Engineer: How can an antibody cover a hydrophobic patch while satisfying the acids and arginines around it? That is the problem on this carrier domain-containing protein from Pseudomonadota.

The target: MSARELWLKQALSELLEVDAAQISVTQTFAEQGVDSLIGLRLTRKLEDALGVEVDLEWLFDHPSIHALAQFLDSRFGALDATPSRMDHQRRIDA

The starting Fv, numbered sequentially along each chain: VH: EVQLQESGPSLVKPSQTLSLTCSVTGDSSKYGLVNWIRKFPGNKLEYMGYIIYAGQTYYNPSLKSRISITRDTSKNQYYLQLNSVTTEDTATYYCARTGRSSVLGYWGQGTTLTVSS VL: DVLMTQTPLSLPVSLGDQASISCRSSQSLLDSGGNNYLEWYLQKPGQSPKLLIYKASNRASGVPDRFSGSGSGTDFTLKISRVEAEDLGVYYCFQDLKKPFTFGAGTKLELK

The predicted pose of the binder on its target:
């Protein structure tokens, strides 16, 4: 499981108020009870982490944690398992 | 800059359907929710519902049997229909789009609609 | 539905006064991440509502620091430290935690 997938899984755990273990990275957001409001809140968490505007449509174009994580990594670079200050800067600028 | 503008008739007869258009200019509307809100005489606000770019909707249960929200992404326009109106539907109608800090970050100017015989 | 109770409904002031507006919600607006989904809007005469405060206490861009929001859970307060003429209008609290999103009834800030 990638660091991006883990981050998304934990963010959704908080938003859905369920254990992270109950969240699938391959099932769709809709199959797991993510509606447009929860999706919007996920984009807000992503905006805070990335420092850029995040379109709600990304969740529809990439409708699972796995698909969305691949998109985010391709656009902003992969997260490292060990965070660094330079990683944060680089991902924001990408 | 993101701008929203409501348009439509100012007068509708009871039992008819009101139909309003929200035209969005500036940035892409893919960011979040496009919401409809109305303000009654006496300054009370009611949240009516939203649509997203992909077409998924939410309607306030108080209006669910009467409300429809649709969009045309090629025109960047969003449409409100409210069926079977009564004088209690007389209000100023606003569309609003999600901004970075809130669900209702950008508002249109509003359009006043009177339901009267 | 989450009921939003604003008090007072009318608040007559003199310019330079401190003003305080209360908003109480029927359910907690605090999520498990520690955010309060409570916003304050001002609608000036002839204008659309504009965001003043988001997440209970954060000022929106361009909002003067004489506006401050506080509170958590079910009890929230908007304060204006020194009222100016441009602050007159109707203030609304708003919650977007639970659907349907709901507004308070409004507080009209007006000159005595």
């Amino acid at each position: 499981m990638s660091a991006r997938e883990l981050w998304l899984k934990q963010a959704l755990s908080e938003l859905l108020e369920v254990d992270a273990a109950q969240i699938s990275v391959t099932q769709t957001f809709a199959e797991q009870g993510v509606d447009s409001l929860i999706g919007l809140r996920l984009t807000r968490k992503l905006e805070d982490a990335l420092g850029v505007e995040v379109d709600l449509e990304w969740l529809f174009d990439h409708p699972s944690i796995h698909a969305l994580a691949q998109f985010l990594d391709s656009r902003f670079g992969a997260l490292d398992a060990t965070p660094s200050r330079m990683d944060h800067q680089r991902r924001i600028d990408a | 800059e993101v701008q929203l503008q409501e348009s439509g008739p100012s007068l509708v007869k009871p039992s008819q359907t009101l139909s309003l258009t929200c035209s969005v200019t500036g940035d892409s509307s893919k960011y979040g929710l496009v919401n409809w809100i109305r303000k009654f005489p006496g300054n009370k606000l009611e949240y009516m519902g939203y649509i997203i770019y992909a077409g998924q909707t939410y309607y306030n249960p108080s209006l669910k049997s009467r409300i429809s929200i649709t969009r045309d992404t090629s025109k960047n326009q969003y449409y409100l229909q409210l069926n079977s109106v009564t004088t209690e539907d007389t209000a100023t109608y606003y569309c609003a789009r999600t901004g970075r800090s809130s669900v209702l970050g950008y508002w249109g100017q509003g359009t006043t609609l009177t339901v009267s015989s | 539905d989450v009921l939003m109770t604003q008090t007072p409904l009318s608040l007559p002031v003199s310019l330079g006064d401190q003003a305080s507006i209360s908003c109480r919600s029927s359910q907690s607006l605090l999520d498990s991440g520690g955010n309060n989904y409570l916003e304050w809007y001002l609608q000036k005469p002839g204008q659309s509502p504009k965001l003043l405060i988001y997440k209970a206490s954060n000022r929106a861009s361009g909002v003067p620091d004489r506006f401050s929001g506080s509170g958590s859970g079910t009890d929230f307060t908007l304060k204006i430290s020194r009222v100016e003429a441009e602050d007159l209008g109707v203030y609304y609290c708003f919650q977007d935690l639970k659907k349907p999103f709901t507004f308070g009834a409004g507080t009209k800030l007006e000159l005595k």

Analyst: The target's L37, L40, L56 and F60 form the patch, with R41 and R44 nearby and acids including D35, E47, E53, E57 and D61 around it. Every structure and outcome here is computed, and none has been tested experimentally.

Engineer: What does VH V103->A with VL D96->S/L97->Y/K99->F do?

Analyst: Predicted affinity falls sharply, and no reliable pose emerges. In CDR-L3, D96 and L97 have backbone hydrogen bonds to the target's R41, while K99 pairs with its D35. Losing that salt bridge may matter, but the edits cannot be judged separately.

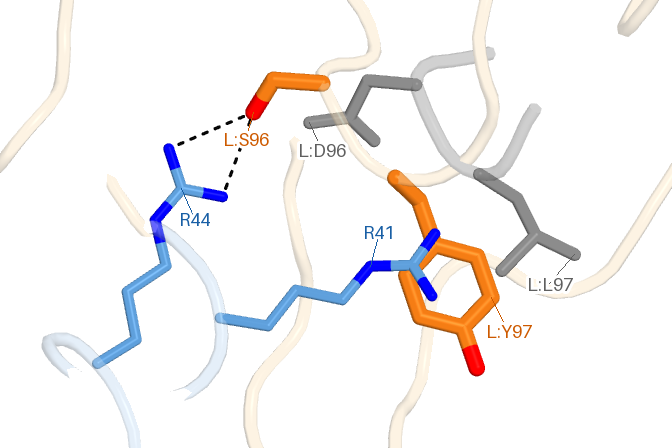
VL D96->S/L97->Y near the target's R41 and R44, with old side chains gray, new ones orange and target residues blue. These views use one predicted model apiece and draw its polar contacts as dashes; the text follows the consensus of the predictions, so the two can differ.

Engineer: And VH A54->R, in CDR-H2?

Analyst: Predicted affinity rises. Alanine only rests against the target's F60. Arginine keeps that contact and adds salt bridges to E57 and D61, plus a backbone hydrogen bond to E57. Its long stem and charged tip seem suited to an aromatic ring bordered by acids. This becomes the current lead.

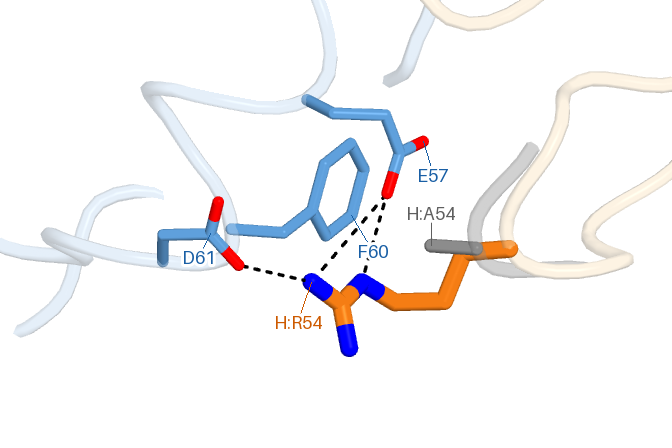
VH A54->R with the target's E57, F60 and D61.

Engineer: How does VL D96->M fare?

Analyst: It is computed to be unfavorable. Methionine keeps the bond to the target's R41 and adds packing on L37, but the pose shifts. VH K30 loses its backbone hydrogen bonds to the target's L56 and E57, which probably outweighs the local gain.

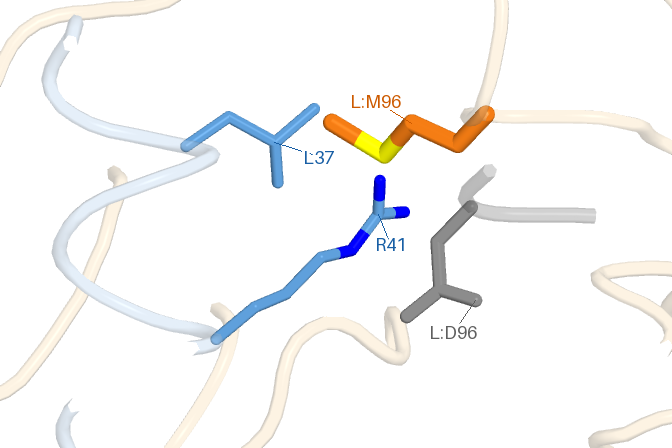
VL D96->M with the target's L37 and R41.

Engineer: What about VH Y31->R/Y53->G/R54->I/Q56->I?

Analyst: Predicted affinity decreases steeply. Y31, in CDR-H1, lies against the target's R44, E47, E53 and V54 and pairs backbones with L56; arginine here merely grazes L56. Glycine gives up packing on E57, and I54 cannot form salt bridges. Both isoleucines touch F60, but much of the polar network is gone.

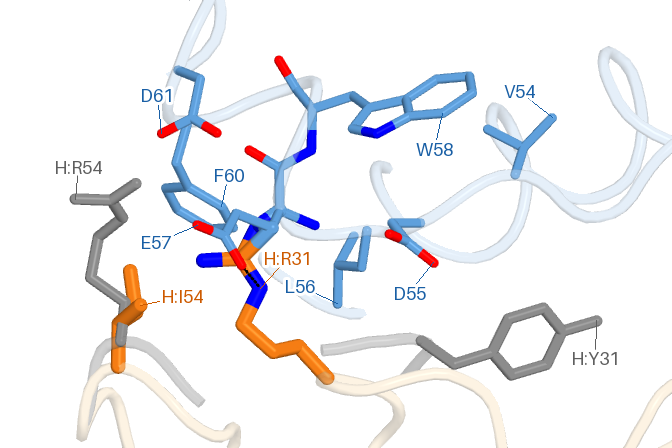
VH Y31->R/R54->I beside the target's V54 through D61.

Engineer: What follows from VH Y31->K/Q56->I with VL Y37->H/K98->Y?

Analyst: Predicted affinity falls. VH K31 forms salt bridges with the target's E53 and D55 but lacks tyrosine's hydrogen bonds to E47 and L56. VH I56 loses glutamine's bond to the target's S36. VL H37 still meets R41, and VL Y98 finds no lasting partner. The new charge pairs apparently fail to cover the losses.

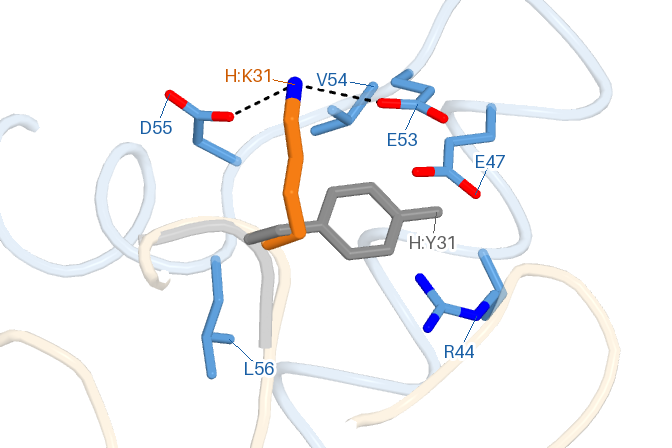
VH Y31->K among the target's R44, E47, E53, D55 and L56.

Engineer: And VH Y31->W alone?

Analyst: That is computed to be strongly unfavorable. Tryptophan still contacts the target's E47 and E53, but the packing on R44 and V54 and the backbone bond to L56 disappear. VH K30 also loses its backbone bond to E57. The larger ring may disturb how the loop sits.

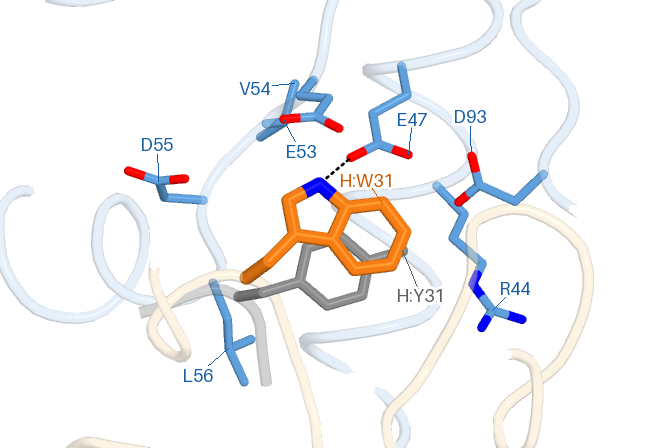
VH Y31->W among the target's R44, E47, E53, V54 and L56.

Engineer: What happens with VH Y31->N/I52->K/V103->I and VL S32->R?

Analyst: Predicted affinity drops a long way, with no trustworthy pose. Besides removing Y31's ring, this puts a charge where VH I52 covers the target's L56 and F60. Burying lysine could be costly, though this round isolates no cause.

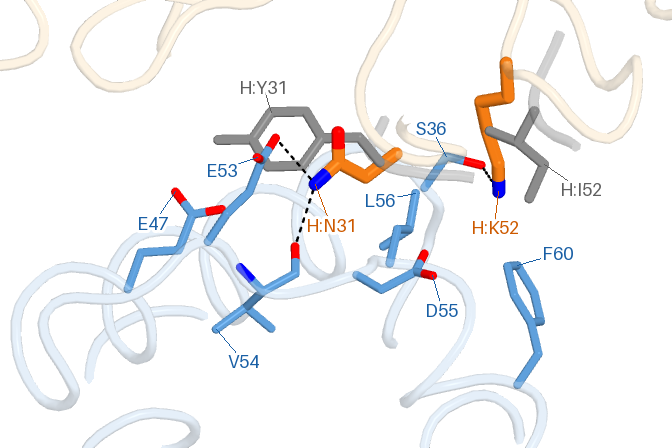
VH Y31->N/I52->K near the target's E47, E53, L56 and F60.

Engineer: What does VH G32->N do?

Analyst: Predicted affinity decreases greatly, and the complex has no dependable pose. Glycine only brushes the target's L40 and L56, so lost contacts explain little. With its present neighbors, this position may lack room or need glycine's flexibility.

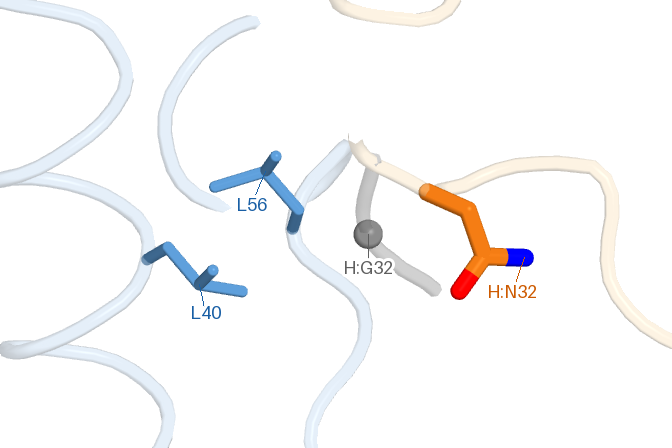
VH G32->N near the target's L40 and L56.

Engineer: And the smaller VH G32->S?

Analyst: It too is computed to be highly unfavorable. Serine makes no stable contact, VH K30 loses both backbone bonds, and VH Y31 loses its bond to the target's E47. Even a small side chain seems to unsettle this version of the loop.

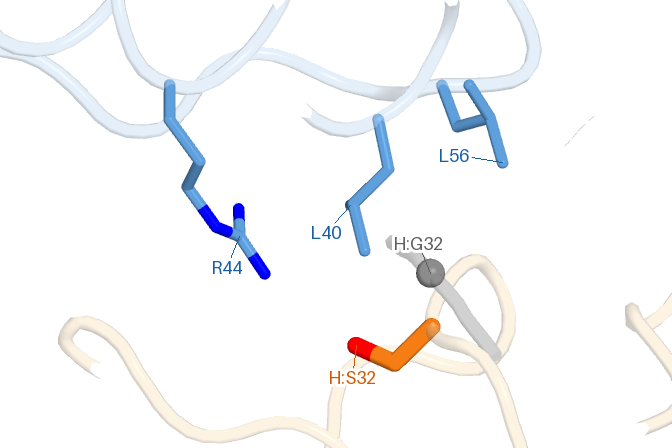
VH G32->S near the target's L40, R44 and L56.

Engineer: How about VH Y31->W/T98->M/G99->L with VL S32->G?

Analyst: Predicted affinity falls heavily, and the pose moves. In CDR-H3, M98 packs on the target's L40 as threonine does, while L99 finds no partner. VL G32 retains a bond to the target's E14. VH W31 makes only glancing contacts, and K30's backbone bonds vanish. Tryptophan is suspect, given its result alone.

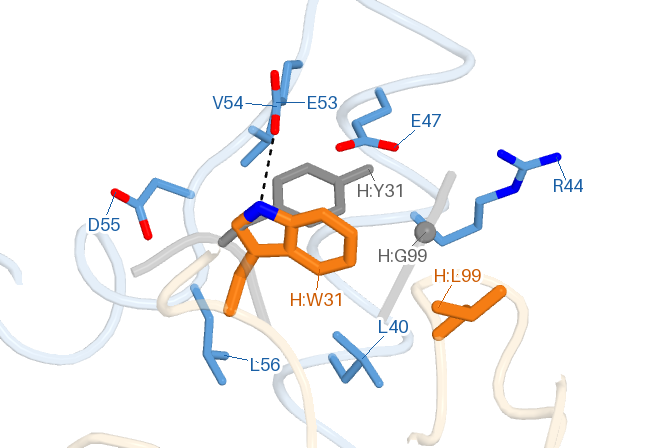
VH Y31->W/G99->L near the target's L40, R44, E47 and E53.

Engineer: What comes of VL Y37->M, in CDR-L1?

Analyst: Predicted affinity is essentially unchanged. Methionine drops tyrosine's packing on the target's R41, while VH G99 gains a backbone bond to R44. Either these offset each other or the ring contributes little. The current lead keeps tyrosine.

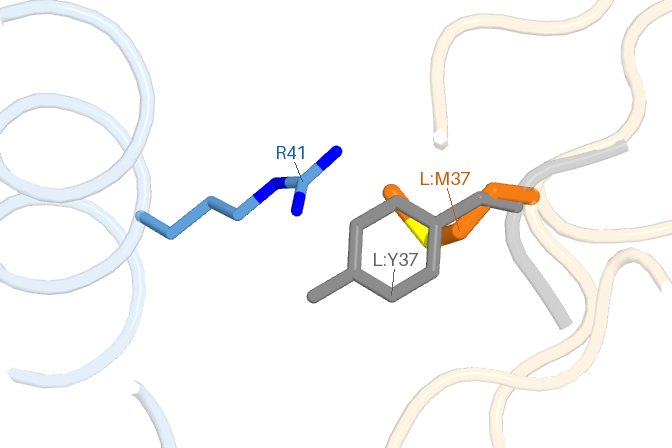
VL Y37->M with the target's R41.

Engineer: And VH L33->N/Y50->P/I52->L/Y53->N?

Analyst: The set is computed to be very unfavorable, and no credible pose results. The original residues cover the target's L40, S36, L56, F60 and E57. Stripping away so much nonpolar surface is a plausible cause, as is proline distorting a strand.

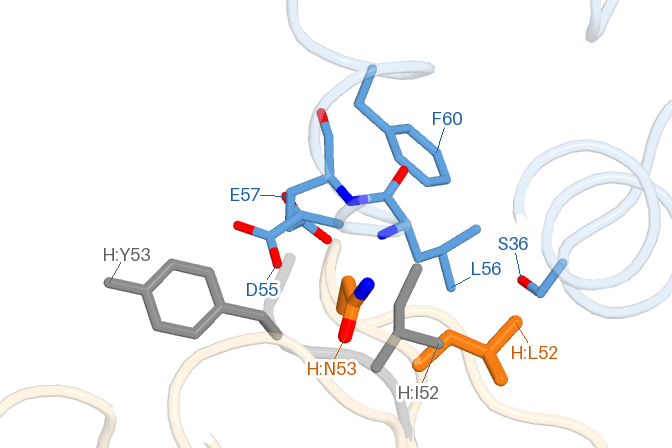
VH I52->L/Y53->N, overlaid on the earlier design's pose, near the target's L56, E57 and F60.

Engineer: What about VL F101->W?

Analyst: Predicted affinity decreases. Both rings pack on the target's L37, and VH Y31 and G99 even gain hydrogen bonds to R44. The contacts do not explain the decline.

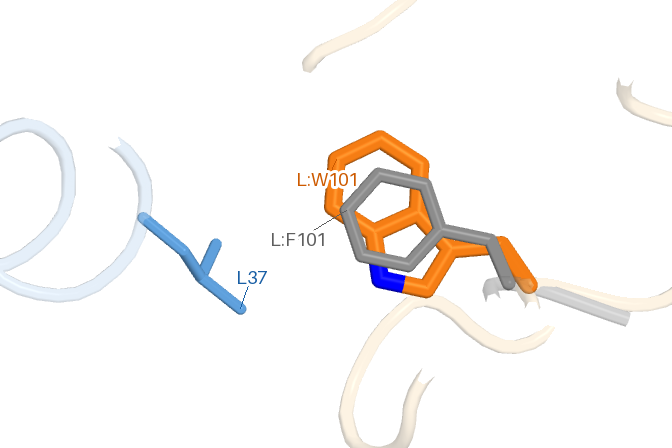
VL F101->W with the target's L37.

Engineer: How does VL D31->P fare?

Analyst: Predicted affinity increases, making this the current lead, with VH R54 retained. Aspartate has no consistent contact, and proline just brushes the target's E17, while VL S32 loses its bond to E14. Removing a negative charge near E17 or stiffening CDR-L1 could help, but the contacts establish neither.

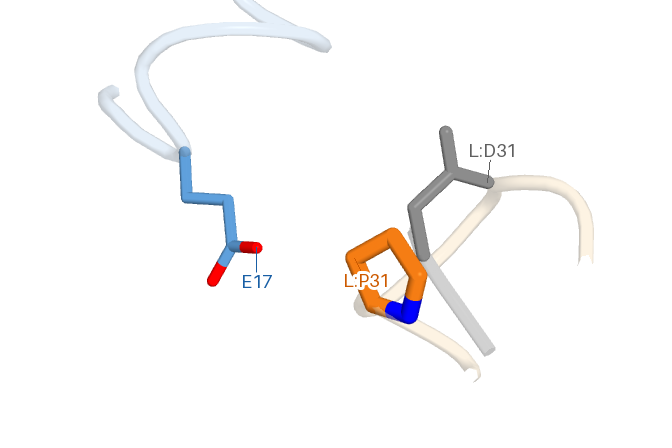
VL D31->P with the target's E17.

Engineer: And VH Y31->R/G32->N/L33->F/Q56->I?

Analyst: The combination is computed to be favorable and becomes the current lead. R31 trades tyrosine's broad packing and backbone bond to the target's L56 for salt bridges with E47 and E53, despite lying near R44. N32 hydrogen-bonds to R44, as does VH T98. Where leucine covers only L40, F33 reaches S36, L37, L40 and L56. I56 stays on F60.

N32 alone is unfavorable, and R31 and I56 appear in unfavorable sets, so their value probably depends on their neighbors. F33 might reseat the loop, but no variant separates its contribution.

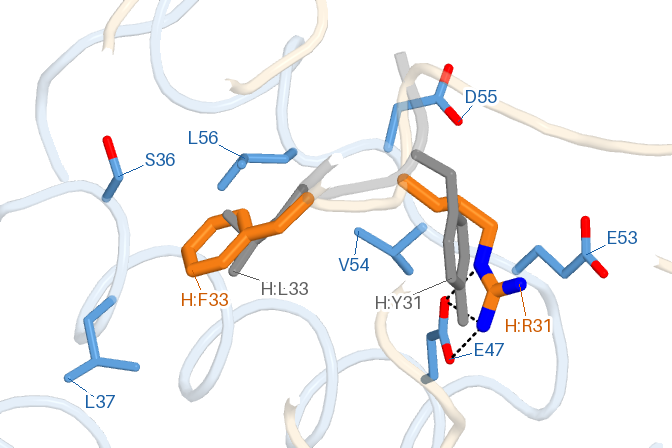
VH Y31->R/L33->F among the target's S36, L37, E47, E53 and L56.

Engineer: Which design is best overall?

Analyst: This one, carrying VH Y31->R/G32->N/L33->F/A54->R/Q56->I and VL D31->P. Its predicted affinity is far above the starting design's, and its interface is modelled with confidence.

Its sequence: VH: EVQLQESGPSLVKPSQTLSLTCSVTGDSSKRNFVNWIRKFPGNKLEYMGYIIYRGITYYNPSLKSRISITRDTSKNQYYLQLNSVTTEDTATYYCARTGRSSVLGYWGQGTTLTVSS VL: DVLMTQTPLSLPVSLGDQASISCRSSQSLLPSGGNNYLEWYLQKPGQSPKLLIYKASNRASGVPDRFSGSGSGTDFTLKISRVEAEDLGVYYCFQDLKKPFTFGAGTKLELK

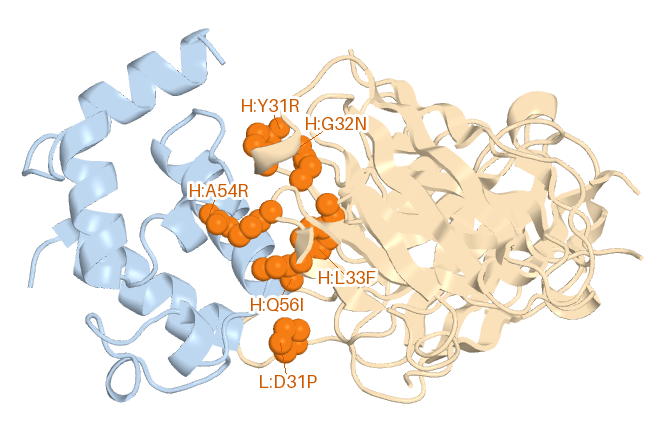
The final complex, with the target pale blue, the binder pale orange and side chains that differ from the start as orange spheres.

Engineer: What does this target want from a binder?

Analyst: The predictions favor a nonpolar center, with VH F33, I52 and I56 and VL F101 covering the target's L37, L40, L56 and F60. Around it they favor positive side chains facing acids: VH R54 for E57 and D61, VH R31 for E47 and E53, VH R100 for E47 and D48, and VL K99 for D35. The target's R44 takes hydrogen bonds from VH N32, T98 and G99, and proline is preferred to aspartate at VL 31.

They disfavor tryptophan at VH 31 or VL 101, methionine at VL 96, and replacing VH G32 on its own with serine or asparagine. Above all, they favor preserving VH K30's backbone pairing with the target's L56 and E57, whose loss repeatedly accompanies lower predicted affinity.